Side-chain requirements of a nanobody against a HEPN domain protein

The site on this target, a HEPN domain-containing protein from the Microgenomates group, poses a mixed chemical problem. Its helices expose methionine, leucine and tyrosine side chains beside acidic and basic ones, so a binder must cover nonpolar surface without stranding nearby charges. All structures here are models, and every effect on binding is computed from them rather than measured.

Target sequence: MNTYISLSSLAMDLDRVSLGLYRKSYKMADRFTQEALKRKKEIDTRKVKPYVAKLLDDMERSLQSRDYVRKAEDALMYSTLFQNAALKSK

Starting nanobody: EVQLVESGGGLVQAGGSLRLSCVASGISFSNNETAWYRQPPGNERDWVATIFKKVTVYADSVKGRFTVSRDNAKNTLYLQMNSLEPEDTATYYCWDLDTNIWGQGTLVTVSS

Here is the predicted structure of the unmutated complex.
Amino acid sequence: MNTYISLSSLAMDLDRVSLGLYRKSYKMADRFTQEALKRKKEIDTRKVKPYVAKLLDDMERSLQSRDYVRKAEDALMYSTLFQNAALKSK
Amino acid sequence: EVQLVESGGGLVQAGGSLRLSCVASGISFSNNETAWYRQPPGNERDWVATIFKKVTVYADSVKGRFTVSRDNAKNTLYLQMNSLEPEDTATYYCWDLDTNIWGQGTLVTVSS
């Protein structure tokens, strides 16, 4: 899978996690949390820069938070970081 | 004009500490993804650490020893380097993603 598409899609999933949590749409937030985790597993870490690989692990850990305010803030930050990484991969 | 200026490099003995600074002008660091890279003598630039808002991430070789931080009031990015080793010898650069601007670099030499 193309690195740009993979990282951009992950960023979109995380944006939807953040939006779902802010709107208290917890089914939506959970669905896109699972999509983000699935997409992380599909990303070939050999094809991304080392800092991106570290961000992927940190992002996965952040999605386990039971503090929904923190989880929403983190999801938005990781969404931005992965979108930036996607643009730089082109 | 956007400029990034690193400072704080120098000669230090193994086990010592240094704090590097990167002062920005022409941009605000507060919402930008920024990073520290280093270039050991005769080698390519290596990623050291990245900071974006509250997110920090480190290369394995420096994790637990280096800390990146930002002072938004001073528009300054910091790299605190503890427990320095000779293999940390390099020219250290700050980098701003949004502008793709690099600083001039500051040399860190760690003697055994």

Residues are numbered sequentially along each chain, not by an antibody scheme. Mutations are always in the binder. Each trial modifies the reference, meaning the best design so far, which is initially the starting nanobody.

Trial 1. E33→I + V57→I alters a CDR1 glutamate that touches target L81 and hydrogen-bonds to N84, and a CDR2 valine lying against target K54 and L55. In terms of predicted binding, the pair is a step backward. The variant has no reliable pose, so neither mutation can be singled out.

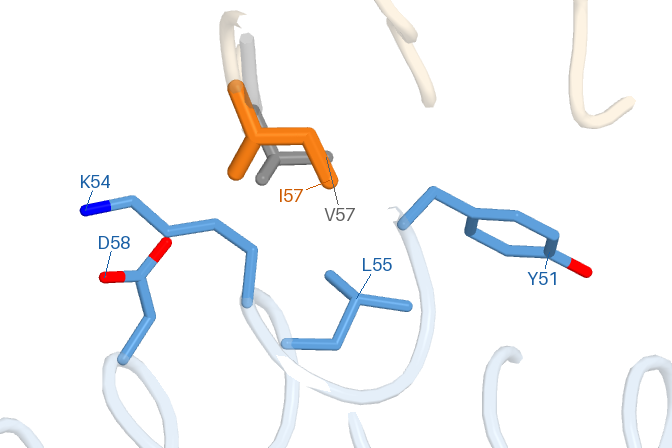
V57→I near target Y51, K54, L55 and D58, with the old side chain gray, the new one orange and target residues blue. These views use one predicted model apiece and draw its polar contacts as dashes; the text counts only contacts that most of the models share.

Trial 2. K53→R + L97→I changes a CDR2 lysine resting on target M77 and a CDR3 leucine contacting target N84 and K88. The variant should bind less tightly than the reference. Both mutations are conservative, and without a dependable model of the complex the loss is unexplained.

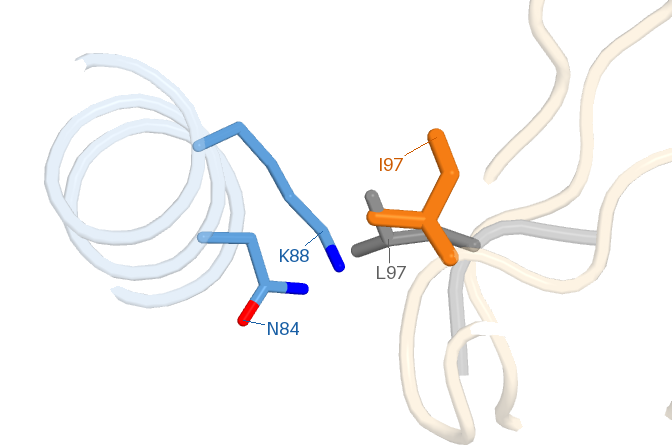
L97→I beside target N84 and K88.

Trial 3. F52→N replaces the CDR2 ring that covers target M77, T80 and L81. Binding probably deteriorates. No convincing pose emerges, but a small polar amide is plausibly poor cover for this largely nonpolar patch.

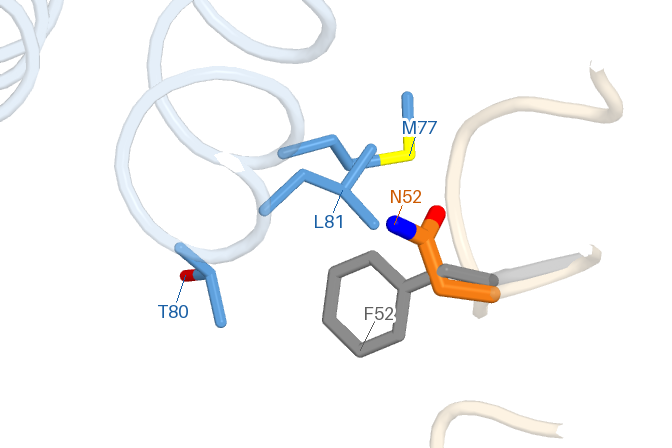
F52→N, laid onto the earlier pose, with target M77, T80 and L81.

Trial 4. K53→R + V55→A + Y58→D falls within CDR2, where K53 meets target M77, V55 sits against target M77, Y78 and L81, and Y58 grazes target K54. The predicted binding outcome is a loss, and the pose is uncertain. Alanine may underfill the space at 55, though its effect is not isolated.

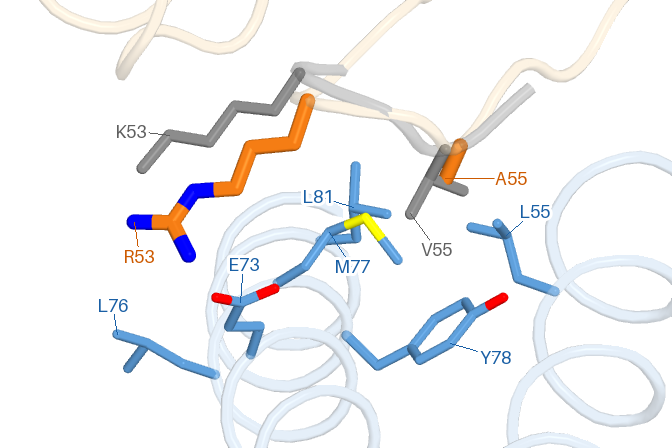
V55→A and K53→R near target L55, E73, M77, Y78 and L81.

Trial 5. The binder is changed by K54→R, at a CDR2 lysine that touches target M77. What follows for modelled binding is a large enhancement. Arginine keeps that contact and adds salt bridges to target E73 and D74. Its broad guanidinium group probably engages these acids well enough to outweigh the like charge of nearby target R70. The variant becomes the reference.

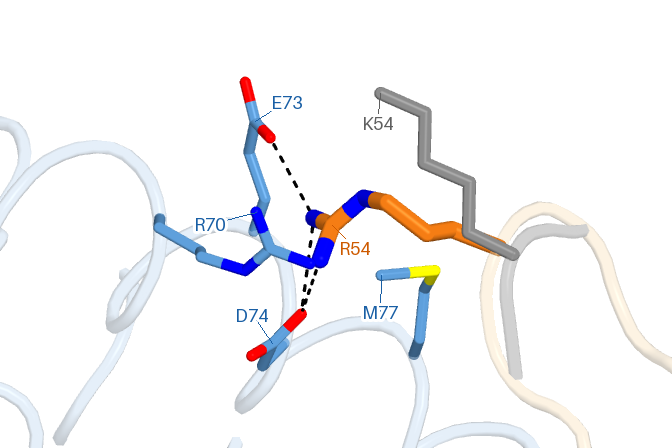
K54→R among target R70, E73, D74 and M77.

Trial 6. F29→L changes a CDR1 residue with no consistent target contact. In terms of predicted binding, it is neither a gain nor a loss. Leucine also stays off the interface, which likely explains the indifference, and F29 is retained.

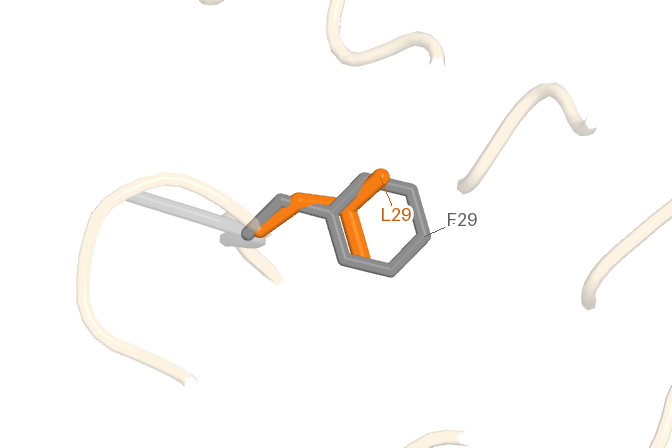
F29→L, with no target residue close enough to be drawn.

Trial 7. V55→K puts a charge in place of the valine on target M77, Y78 and L81. The variant should bind far less tightly than the reference. Lysine keeps M77 and Y78, reaches target L55 and forms a salt bridge with target D58. However, it leaves L81, and binder R54 comes off M77. The new ion pair apparently cannot repay the lost packing.

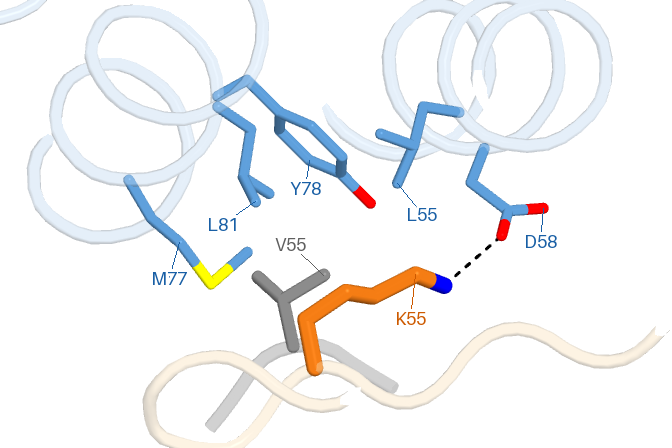
V55→K with target L55, D58, M77, Y78 and L81.

Trial 8. K53→P + R54→G + V57→I changes the CDR2 residues touching target M77, the E73/D74 pair, and K54 and L55. Binding probably deteriorates sharply, and no trustworthy pose is found. Glycine cannot make the salt bridges and proline may distort the loop, but these effects are not separated.

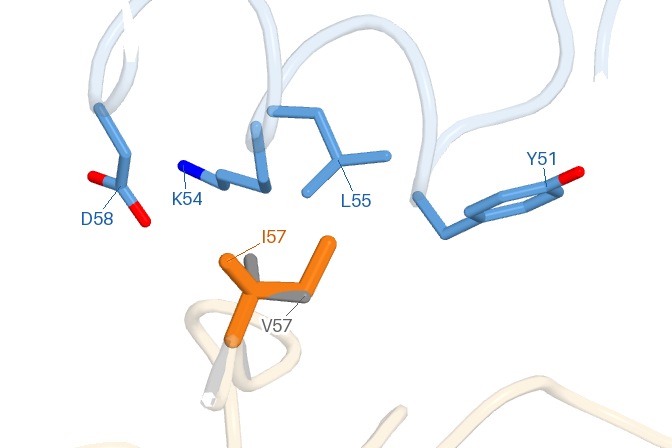
V57→I, laid onto the earlier pose, with target Y51, K54, L55 and D58.

Trial 9. F52→Y + L97→N modifies the ring on target M77, T80 and L81 and the leucine on target N84 and K88. The predicted binding outcome is a gain. Tyrosine preserves the ring's contacts, while asparagine keeps only N84. These contacts do not explain the improvement, and both mutations carry forward.

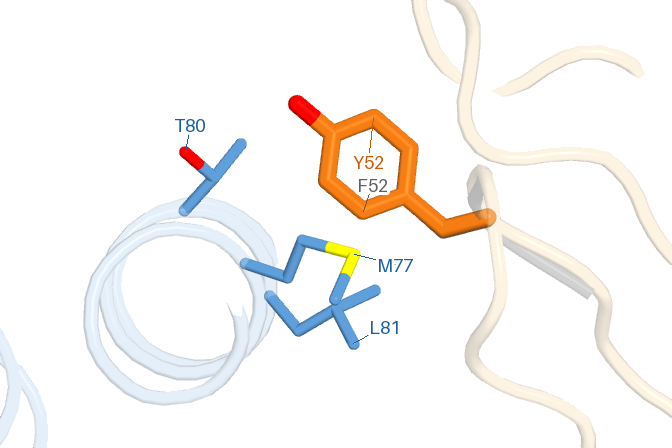
F52→Y against target M77, T80 and L81.

Trial 10. The binder is changed by V55→F, enlarging the side chain on target M77, Y78 and L81. What follows for modelled binding is severe impairment. Phenylalanine loses L81, and binder V57 loses target L55, although binder E33 and T50 gain contacts with target Y51. The ring is probably too bulky and unsettles its neighbours, so hydrophobicity alone seems insufficient here.

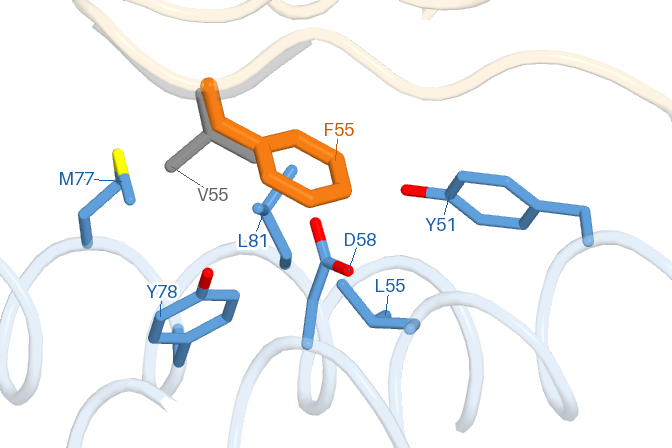
V55→F amid target Y51, L55, D58, M77, Y78 and L81.

Trial 11. E33→Y + R54→I + V57→K replaces the glutamate at target L81 and N84, the arginine paired with target E73 and D74, and the valine on target K54 and L55. In terms of predicted binding, this is a long step backward, with no credible pose. Losing the salt bridges and bringing a lysine toward target K54 could each contribute.

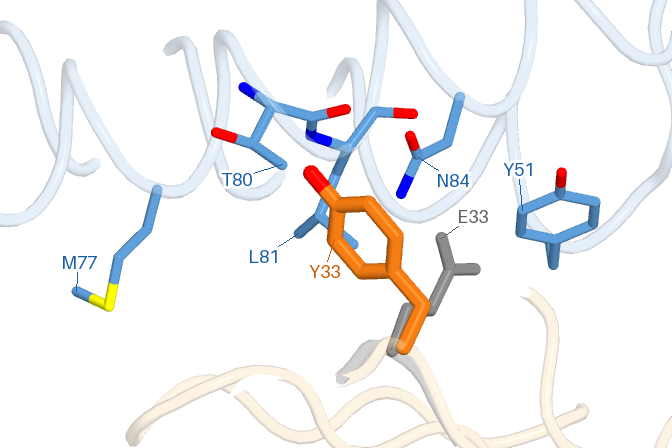
E33→Y, laid onto the earlier pose, with target Y51, M77, T80, L81 and N84.

Trial 12. V57→E + N97→G + N100→S alters the valine on target K54 and L55, plus CDR3 asparagines that touch target N84 and brush K88, respectively. The variant should bind much less tightly than the reference. Its placement is unresolved. Glutamate may suit target L55 poorly and glycine may loosen CDR3, but neither is tested alone.

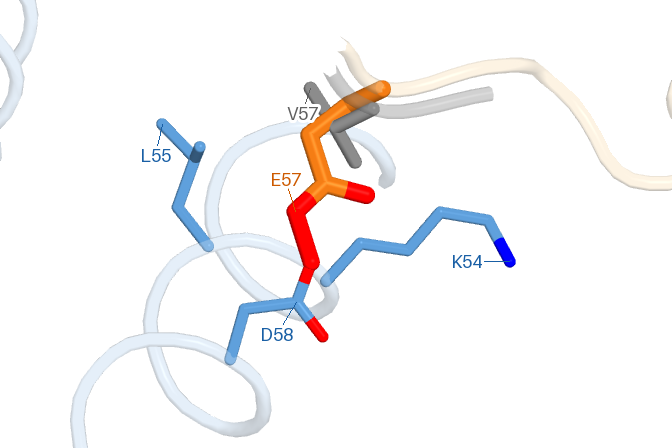
V57→E near target K54, L55 and D58.

Trial 13. V55→I + T56→I + N97→V changes the valine on target M77, Y78 and L81, a CDR2 threonine skimming target D58, and the asparagine on target N84. Binding probably improves. I55 holds the same partners, I56 remains marginal, and V97 trades N84 for a faint contact with target K88. Isoleucine may fill the space at 55 better while keeping valine's branched shape, but credit belongs to the whole set, which enters the reference.

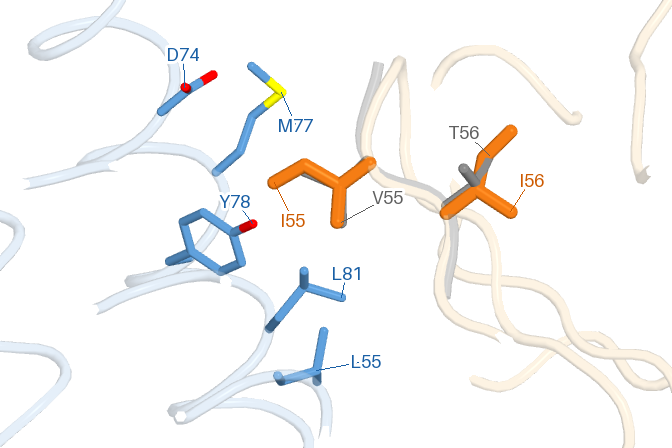
V55→I and T56→I with target L55, D74, M77, Y78 and L81.

Trial 14. Y52→D + R54→K + I56→V replaces the ring on target M77, T80 and L81, the arginine on target R70, E73, D74 and M77, and the isoleucine bordering target D58. The predicted binding outcome is a heavy loss. The binder shifts: D52 hydrogen-bonds to target Y51, while its K54 and V56 have no stable partners. Binder E33 abandons L81 and N84 for target K49 and Y51, and binder K53 leaves M77. Removing the ring and arginine together probably releases the loop from its site.

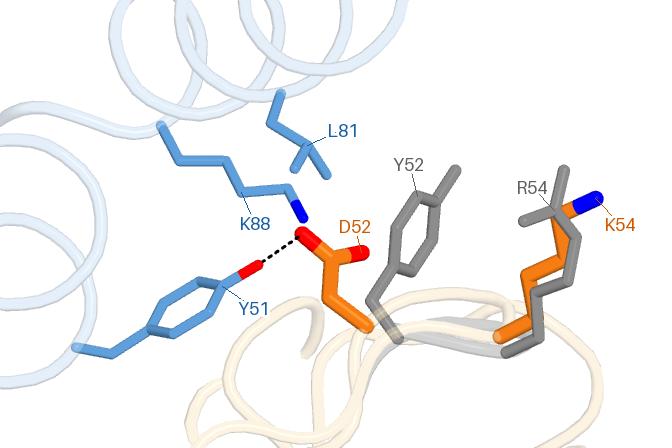
Y52→D and R54→K, with the old binder laid onto the new pose, near target Y51, L81 and K88.

Trial 15. The binder is changed by N100→D, at a residue in glancing contact with target K88. What follows for modelled binding is no net effect. Aspartate stays equally peripheral and forms no salt bridge, presumably why the opposite charge earns nothing. N100 remains.

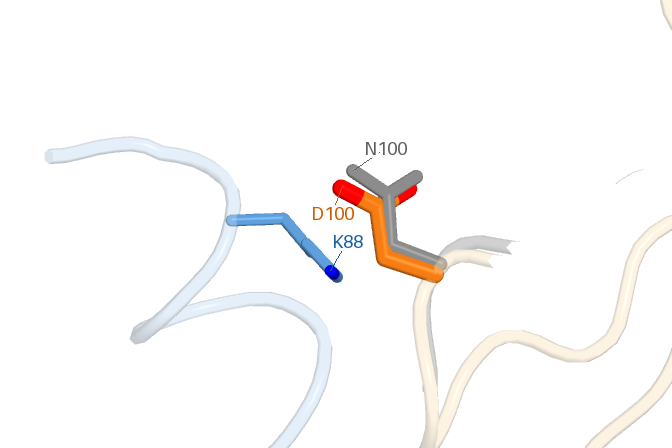
N100→D near target K88.

Trial 16. E33→I + T34→M + T50→L changes the glutamate at target L81 and N84, a CDR1 threonine without lasting target contact, and a CDR2 threonine just reaching target Y51. In terms of predicted binding, the set improves on the reference and is adopted. I33 lies against L81 and N84, L50 settles on Y51, and M34 stays off the interface. Binder D98 now hydrogen-bonds to N84, so nonpolar packing may grow without leaving that amide unpartnered. E33→I also appears in trial 1, suggesting that the loss there reflects V57→I or the different background.

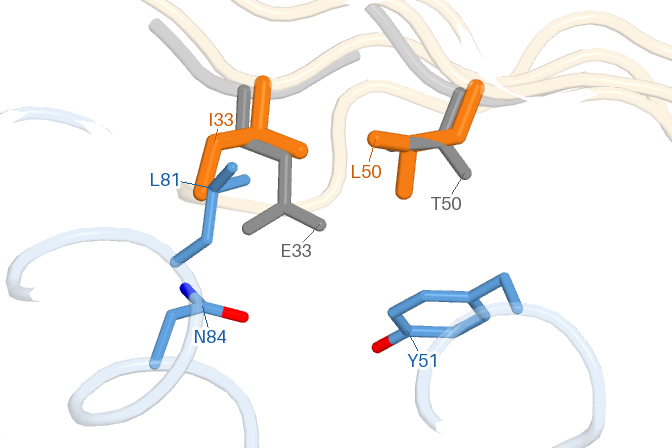
E33→I and T50→L with target Y51, L81 and N84.

Trial 17. I33→F + Y52→F + R54→S alters the isoleucine on target L81 and N84, the ring on target M77, T80 and L81, and the arginine bridging target E73 and D74. The variant should bind far less tightly than the reference, and its pose cannot be established. Phenylalanine at 52 is tolerated in earlier references, so lost salt bridges or crowding at 33 are likelier causes.

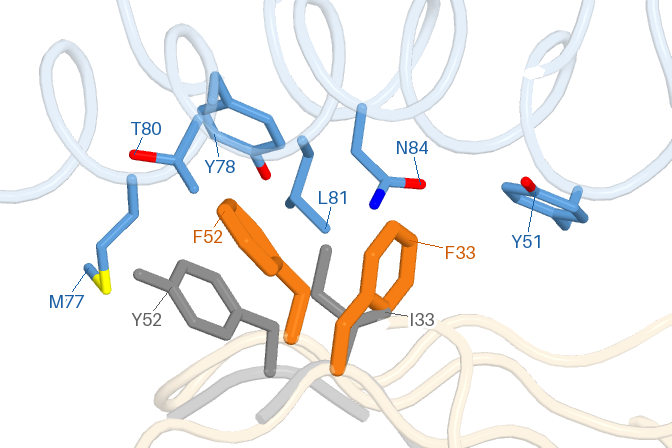
Y52→F and I33→F, laid onto the earlier pose, with target Y51, M77, Y78, T80, L81 and N84.

The best design is that of trial 16, carrying E33→I + T34→M + T50→L + F52→Y + K54→R + V55→I + T56→I + L97→V relative to the start. Its interface is modelled with confidence, and its predicted binding is far better than that of the starting nanobody.

Final nanobody: EVQLVESGGGLVQAGGSLRLSCVASGISFSNNIMAWYRQPPGNERDWVALIYKRIIVYADSVKGRFTVSRDNAKNTLYLQMNSLEPEDTATYYCWDVDTNIWGQGTLVTVSS

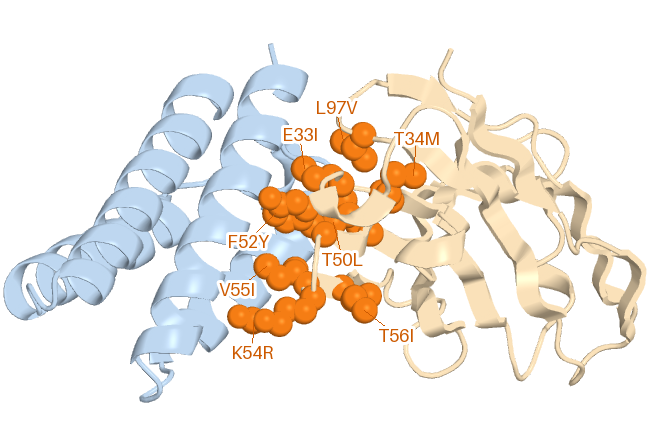
The final complex, with the target pale blue, the binder pale orange and side chains that differ from the start as orange spheres.

The predictions favor a CDR2 that covers the target's M77, Y78, T80 and L81 patch and engages the adjacent acids. Binder position 54 has the clearest preference: arginine, paired with target E73 and D74. Position 52 favors an aromatic ring, and 55 a compact branched side chain, valine or isoleucine.

Around this core, the favored design places I33 on target L81 and N84, L50 on Y51, and V57 on target K54 and L55. In the framework, W47 covers target P50, Y51 and K54, and D60 pairs with that lysine. In CDR3, W95 and V97 meet target K88, and D98 bonds to N84. These peripheral choices are either untested or tested only in combination.

The predictions argue against small polar residues at 52, lysine or phenylalanine at 55, and giving up arginine at 54. Every variant altering V57 also fares worse, though always alongside other mutations. A new salt bridge appears to be a poor bargain when it costs packing on target M77 and L81.